User: The target is an N-acetylmuramoyl-L-alanine amidase from Solirubrobacterales.

Target sequence: MSLTATVAAAGLAIAGAAAAPGAERPPIHWDPIPYDARRRADMRAYSRRHYGLDRAALRDPKVIVEHVAVASSYRAVRNTFVPNVADPELREKPGVCSHFVVDGAGRIHQLVPLRLMCRHTVGLNYTAIGIEHTGFRDGDVLGNARQLRASLRLTAWLRAREGITLRDVIGHNESLSSPYHRERVARLRRQTHGDFRASSMRVYRRALTALERGG

Starting minibinder: MDERVRRVIEEIRSHGNVEEILARYSDDPELLRAVLEKLPPEDMRRVAAAFEKLGLTVVRHSGQIFPRSPESKRGNDSLADVFRRFRRFRR

The predicted pose of the binder on its target:
């Protein structure tokens, strides 16, 4: 059992006699990035190419993807998501983003309305809420009690709100095993990345279960 | 992995002065991009700190690196422009 899972369980035990914390909306700081008509049009074009869906809207999300940005600060992550520029790997617009960033102090920032897609996970952007975490590796997040607790509260609230099953709270590294994975561009059908790794996400999901049961 | 990339990664891992190493290779932004995409996380902490000393940021998101100059009016500096900032640390 990781240090992070132990801290999350202890936090749930302390609050376990109180209201169900996993159902409550946590404090969320609204700090939107520009998502103007050009960015919406770029997202719609991306969605047509990759999913066959002519929309920028995120409808009925089935998946939550947890990410670790290799970054020391929220400011660095936000600076990356603000410009609508082509990414270096795919050379496509719109710019990459996530719906939320959870920083090292446990603050939750929302950058994109949940009604819009973000580009954060090849094969899943059409149906996935993206949650980014500052840090440098999975263990930085799992070992940071304030950051992990904020992340778990956010995810518990979102998955209750959207009816997303625990199995569909995944790390980016688990994207290819998702039953919702859908990618029309053949060369990208095997593309994935290592943030969070599957082993880390098993720890994360155990901590999420503990938080939700303690409520 | 490209042998040049491996050698630069090992240079970063065995040295304490990341600014000097980034400066030495600042004329090859594609090499540095490949290095930063594969650099172990503990070494990326030192790289991120070196960027911040110059008022720059670097983020690795989904396996790609995004070096940025926040004061850029266009919001899309070239890799060459960002890495060139490290030339002042050349010996």
């Amino acid at each position: 059992m990781s240090l992070t899972a132990t801290v999350a369980a202890a936090g749930l035990a302390i609050a376990g006699a109180a209201a169900a914390p996993g159902a409550e909306r946590p404090p969320i700081h609204w700090d939107p990035i520009p998502y103007d008509a050009r960015r919406r049009a770029d997202m719609r074009a991306y969605s047509r190419r990759h999913y066959g869906l002519d929309r920028a809207a995120l409808r009925d999300p089935k998946v939550i993807v947890e990410h670790v940005a290799v970054a020391s600060s929220y400011r660095a992550v936000r600076n990356t998501f603000v410009p609508n520029v082509a990414d270096p790997e795919l050379r496509e617009k719109p710019g990459v983003c996530s719906h939320f960033v959870v920083d090292g102090a446990g603050r939750i920032h929302q950058l994109v309305p949940l009604r819009l897609m973000c580009r954060h996970t090849v094969g899943l952007n059409y149906t996935a809420i993206g949650i980014e975490h500052t840090g440098f590796r999975d263990g930085d997040v799992l070992g940071n009690a304030r950051q992990l607790r904020a992340s778990l509260r956010l995810t518990a609230w979102l998955r209750a709100r959207e009816g997303i099953t625990l199995r569909d709270v995944i790390g980016h590294n688990e994207s290819l095993s998702s039953p919702y994975h859908r990618e029309r561009v053949a060369r990208l059908r095997r593309q994935t990345h290592g943030d969070f790794r599957a082993s880390s996400m098993r720890v994360y999901r155990r901590a999420l279960t503990a938080l939700e049961r303690g409520g | 992995m490209d042998e040049r990339v491996r050698r630069v990664i090992e240079e970063i891992r065995s040295h304490g002065n990341v600014e000097e190493i980034l400066a030495r290779y600042s004329d090859d932004p594609e090499l540095l991009r490949a290095v930063l995409e594969k650099l172990p996380p503990e070494d990326m902490r030192r790289v991120a700190a070196a960027f911040e000393k110059l008022g720059l940021t670097v983020v690795r998101h989904s396996g790609q690196i995004f070096p940025r100059s926040p004061e850029s009016k266009r919001g899309n500096d070239s890799l060459a422009d960002v890495f060139r900032r490290f030339r002042r640390f050349r010996r």

Reply: All structures and binding effects here are computed, and none has been tested experimentally.

User: What happens with asparagine in place of the binder's Val59 and glutamine in place of Arg60?

Reply: This mutant comes out far behind in the prediction. Val59, on the binder's first strand, rests against target Ala71, Ala76 and Val77, while binder Arg60 pairs backbones with target Val70. The mutant has no reliable placement. Polar asparagine may suit that nonpolar patch poorly, though either swap could be responsible.

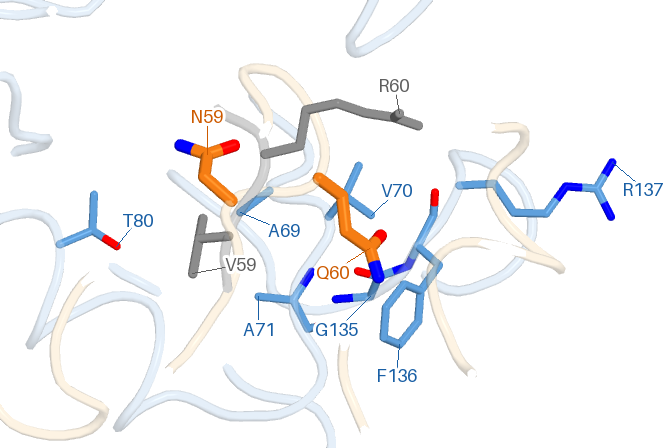
Asparagine in place of Val59 and glutamine in place of Arg60, overlaid on the earlier pose near target Val70 and Ala71, with old side chains gray, new ones orange and target residues blue. The close-ups each come from a single predicted structure, whose polar contacts are dashed; a bond that most other predictions lack is treated as absent in the text.

User: And isoleucine in place of Val59, tyrosine in place of Phe66 and serine in place of Pro70?

Reply: Together they are predicted to strengthen binding, making this mutant the incumbent, the design that further swaps build on. Ile59 keeps valine's contacts and also reaches target Thr80, perhaps filling the patch better. Tyr66 lies against target Thr80, Pro88 and Val96, as phenylalanine does, and binder position 70 stays peripheral. No single swap can take the credit.

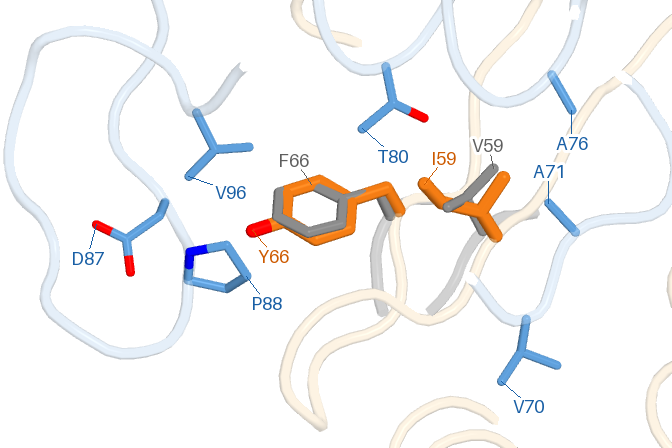
Isoleucine in place of Val59 and tyrosine in place of Phe66, with target Ala71, Ala76, Thr80 and Pro88.

User: What about tyrosine in place of Ile59, arginine in place of His61 and valine in place of Arg68?

Reply: That is a far poorer predicted binder, with no trustworthy pose. The incumbent's His61 sits against target Phe81 and Val96 and hydrogen-bonds to Glu132, whereas its Arg68 only grazes the target. Larger side chains at 59 and 61 may crowd the strand out.

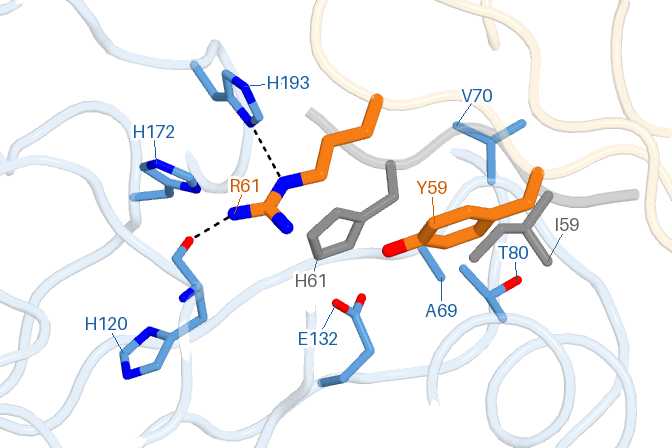
Tyrosine in place of Ile59 and arginine in place of His61, with target Thr80, His120 and Glu132.

User: Arginine in place of Ser14, with serine in place of Gln64?

Reply: The pair is predicted to diminish binding greatly. Binder position 14 makes no lasting contact either way. Gln64 touches target Pro88 and Glu89, but the shorter serine reaches only Pro88. The binder also shifts, and its Ile59 loses target Val77, suggesting that glutamine's reach helps seat it.

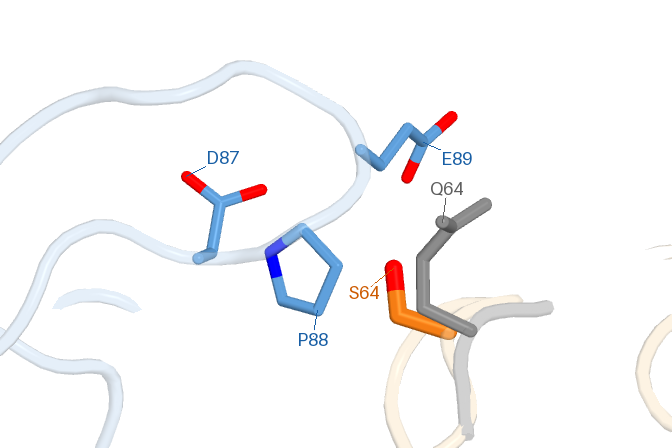
Serine in place of Gln64, beside target Asp87, Pro88 and Glu89.

User: How about glutamine in place of Thr57 and valine in place of Ile59?

Reply: The mutant falls far behind in the prediction. The incumbent's Thr57 touches target Ala76 and hydrogen-bonds to Asn79, but the mutant cannot be placed with confidence. Since the starting design accommodates Val59, the contacts do not explain so large a drop.

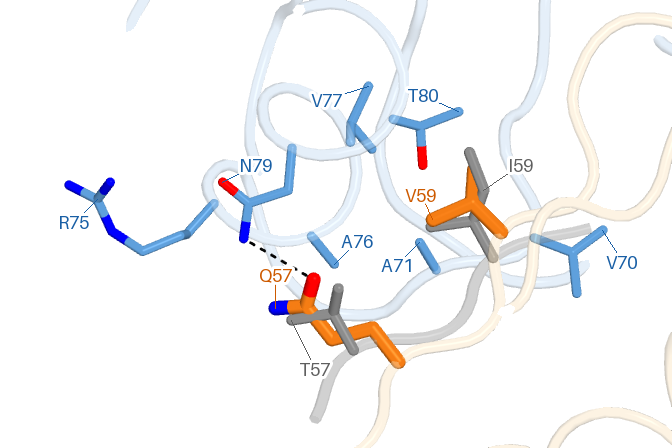
Glutamine in place of Thr57 and valine in place of Ile59, with target Ala76, Asn79 and Thr80.

User: Glycine in place of Pro41, tyrosine in place of Thr57 and leucine in place of Arg68?

Reply: These are predicted to weaken binding sharply. Gly41 gives up most of proline's contact with target Phe136, and Leu68 has no steady partner. Tyr57 still touches target Ala76 but lacks the hydrogen bond to Asn79, while binder Ile59 trades target Ala76 for Ala69. The bulky ring may displace the strand, though its effect is not isolated.

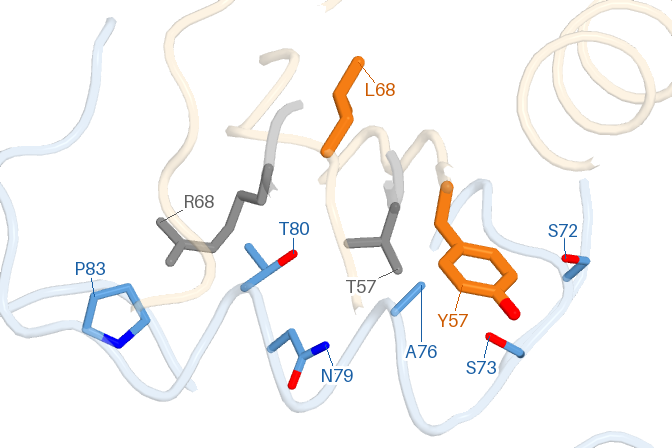
Tyrosine in place of Thr57 and leucine in place of Arg68, with target Ala76, Asn79 and Pro83.

User: What of tyrosine in place of both Arg60 and Gly75?

Reply: The result is a much poorer predicted binder whose placement is uncertain. Tyrosine could in principle keep Arg60's backbone bond to target Val70, and Gly75 merely brushes target Pro83 and Val85. Added bulk or lost loop flexibility might matter, but the contacts leave the cause open.

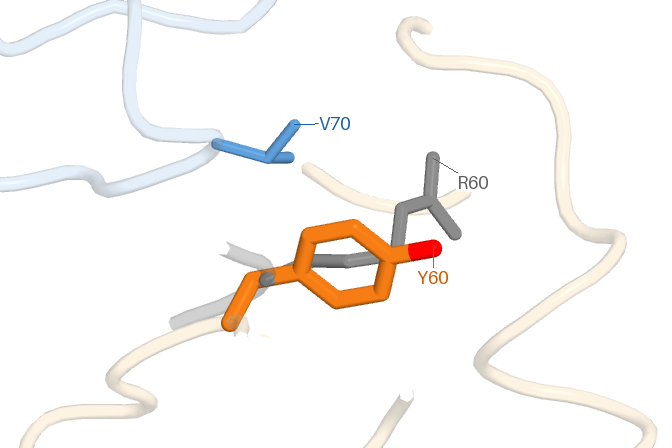
Tyrosine in place of Arg60, overlaid on the earlier pose beside target Val70.

User: Glutamine in place of Arg45 and asparagine in place of Ile59?

Reply: In the prediction this lands far behind, without a dependable pose. Binder Arg45 leans on target Phe136 and forms a salt bridge with Asp140, which neutral glutamine cannot do. Asparagine again brings a polar group to the nonpolar patch, so both swaps plausibly hurt.

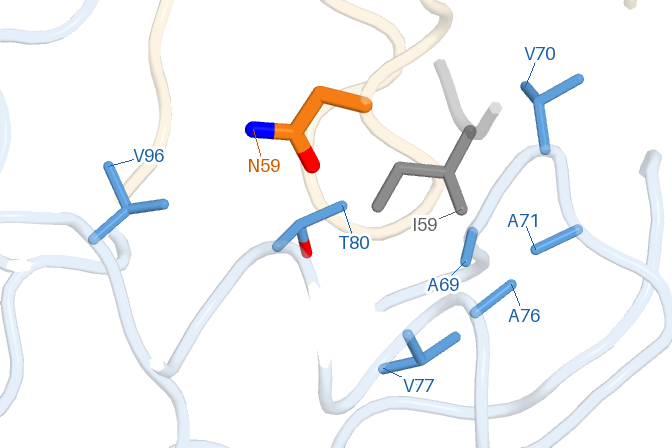
Asparagine in place of Ile59, among target Ala71, Ala76, Val77 and Thr80.

User: And lysine in place of Met44, with glutamate in place of Arg68?

Reply: Predicted binding weakens greatly, and no convincing pose emerges. The incumbent's Met44 nestles against target Val70 and Phe136, nonpolar surroundings likely to disfavor lysine's charge. Glu68 also reverses a charge near target Asn79 and Pro83, and the two effects cannot be separated.

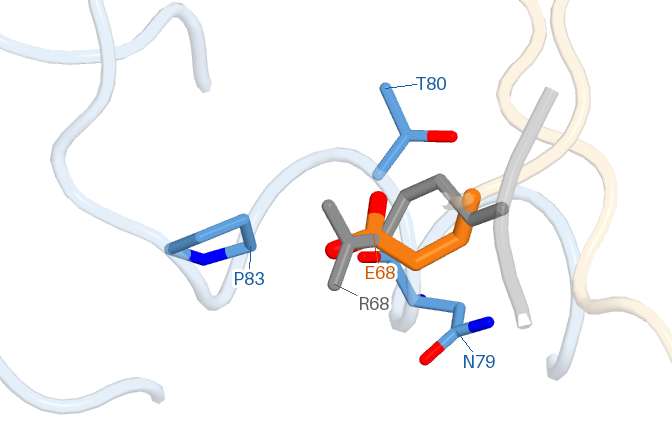
Glutamate in place of Arg68, overlaid on the earlier pose near target Asn79, Thr80 and Pro83.

User: What about glycine in place of Pro41 and glutamine in place of Thr57?

Reply: This pair is predicted to boost binding, and the mutant becomes the incumbent. Gln57 keeps threonine's contacts and adds hydrogen bonds to target Thr80 and the backbone of Ala76. Binder Ser62 gains hydrogen bonds to target His172 and the backbone of His120, although Gly41 only skims target Val70 and Phe136.

Glutamine's longer polar side chain is a tempting explanation, but each swap also appears in an earlier mutant that falls far behind, so the benefit seems to depend on context.

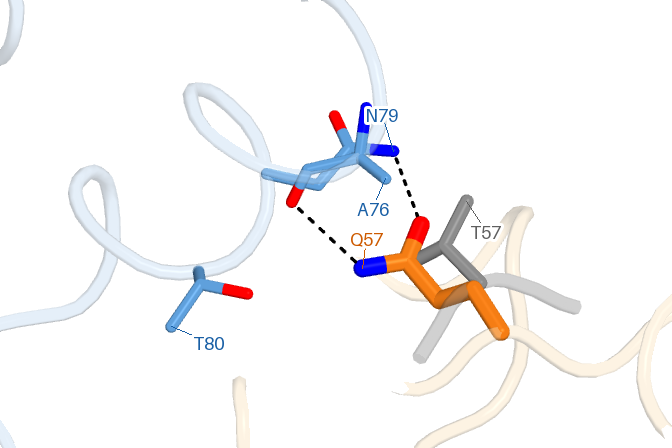
Glutamine in place of Thr57, with target Ala76, Asn79 and Thr80.

User: Serine in place of Ala48 and valine in place of Ile59?

Reply: That makes a poorer predicted binder. Ser48 retains alanine's contact with target Phe136. Val59, a carbon smaller than isoleucine, loses target Val77 and Thr80, and binder Gln57 loses its bond to Thr80. Looser strand packing is a likely contributor.

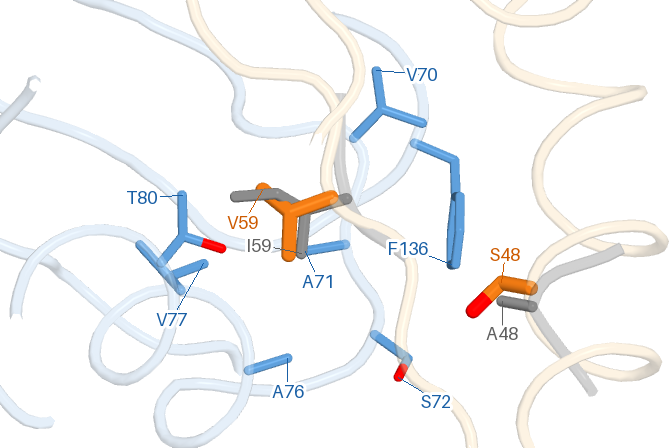
Serine in place of Ala48 and valine in place of Ile59, with target Val77, Thr80 and Phe136.

User: Valine in place of Ile59, with asparagine in place of both Arg68 and Ser72?

Reply: The prediction puts this behind the incumbent. Asn68 exchanges arginine's contact with target Asn79 for a hydrogen bond to Thr80, and binder position 72 stays clear of the interface. Val59 again loses target Val77 and Thr80, while binder Gln57 loses its bonds to target Ala76 and Thr80. The new bond apparently cannot compensate.

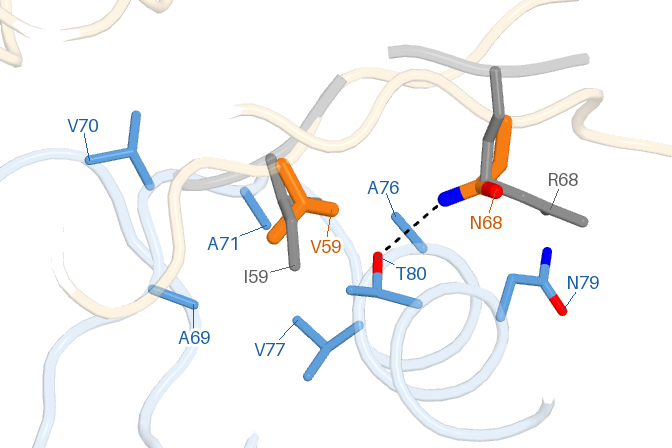
Valine in place of Ile59 and asparagine in place of Arg68, with target Val77, Asn79 and Thr80.

User: How about aspartate in place of Glu52 and serine in place of Gln64?

Reply: They are predicted to diminish binding severely. Asp52 falls short of glutamate's hydrogen bond to target Ser72, and Ser64 again loses target Glu89. Binder Gln57 and Ser62 shed hydrogen bonds too. Both mutants carrying Ser64 fare badly, hinting that length matters there, though neither tests it alone.

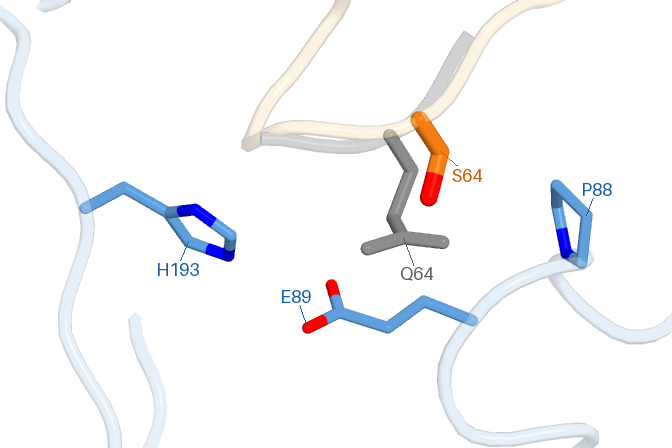
Serine in place of Gln64, with target Pro88, Glu89 and His193.

User: Glutamine in place of Ala34, aspartate in place of Glu42 and valine in place of Ile59?

Reply: This mutant comes out behind in the prediction. Binder position 34 has no stable contact either way. Asp42 forms a salt bridge with target Arg137, which glutamate hardly reaches, but Val59 once more loses target Val77 and Thr80. The lost packing seems to outweigh the added charge pair.

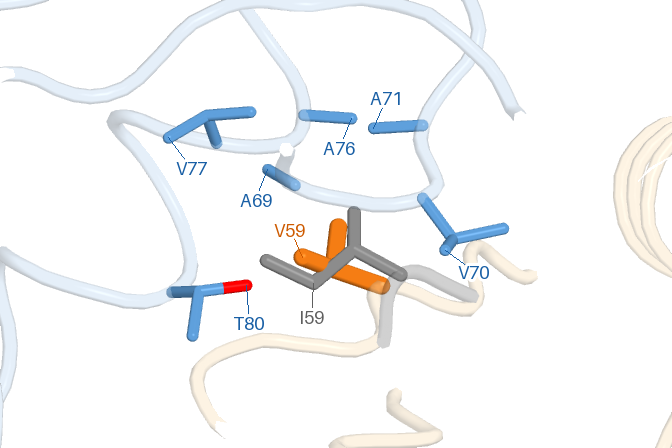
Valine in place of Ile59, among target Ala71, Ala76, Val77 and Thr80.

User: And tryptophan in place of Ala48, with phenylalanine in place of Ile59?

Reply: It is a far poorer predicted binder, with no credible placement. The incumbent's Ala48 already meets target Phe136, and its Ile59 spans the patch around target Ala76, so there may be too little room for one or both rings.

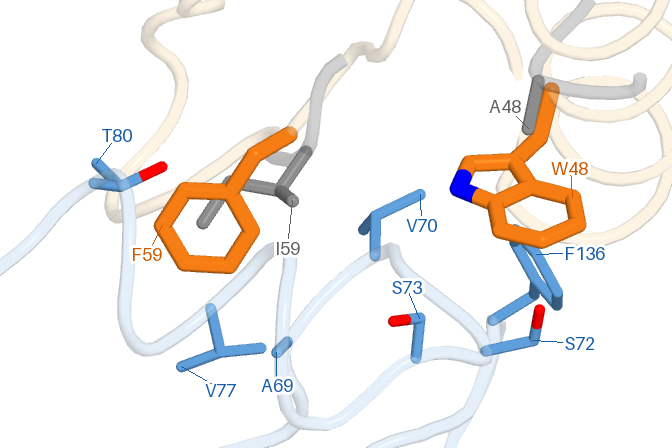
Tryptophan in place of Ala48 and phenylalanine in place of Ile59, with target Val70, Val77 and Phe136.

User: Which design is best overall, and what does this target want?

Reply: The incumbent carrying Gly41, Gln57, Ile59, Tyr66 and Ser70 is best, far ahead of the start in the prediction.

Its sequence: MDERVRRVIEEIRSHGNVEEILARYSDDPELLRAVLEKLPGEDMRRVAAAFEKLGLQVIRHSGQIYPRSSESKRGNDSLADVFRRFRRFRR

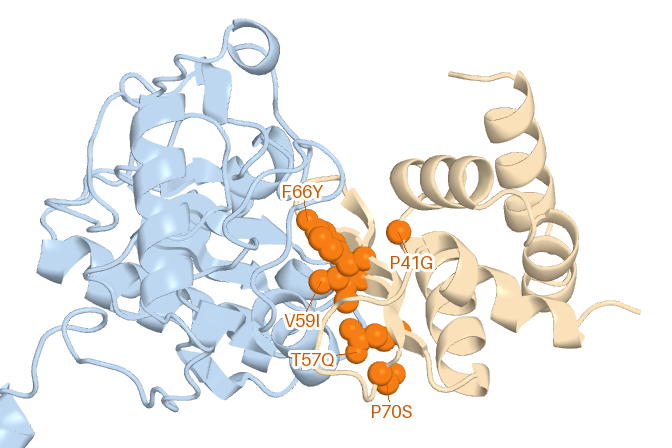
The whole final complex, with the target pale blue, the binder pale orange and side chains that differ from the start as orange spheres.

The predictions favor a binder strand that pairs backbones with target Val70 through position 60 and sets a medium, branched hydrophobic side chain at 59 against target Ala71, Ala76, Val77 and Thr80. Isoleucine appears to fit best. Around it they favor hydrogen-bonding groups: Gln57 for target Ala76, Asn79 and Thr80, His61 for target Glu132, and Ser62 for target His120, His172 and His193. The second strand supplies long, polar Gln64 and aromatic Tyr66 around target Pro88.

On the binder's helix, they favor nonpolar Met44 against target Val70, small Ala48 against target Phe136, positive Arg45 opposite target Asp140, and Glu52 reaching target Ser72.

They disfavor smaller, polar or aromatic residues at binder position 59, bulky replacements at 48, 57, 60 and 61, shorter side chains at 52 and 64, and adding charge at 44 or removing it at 45. Because every mutant combines swaps, these preferences remain inferences.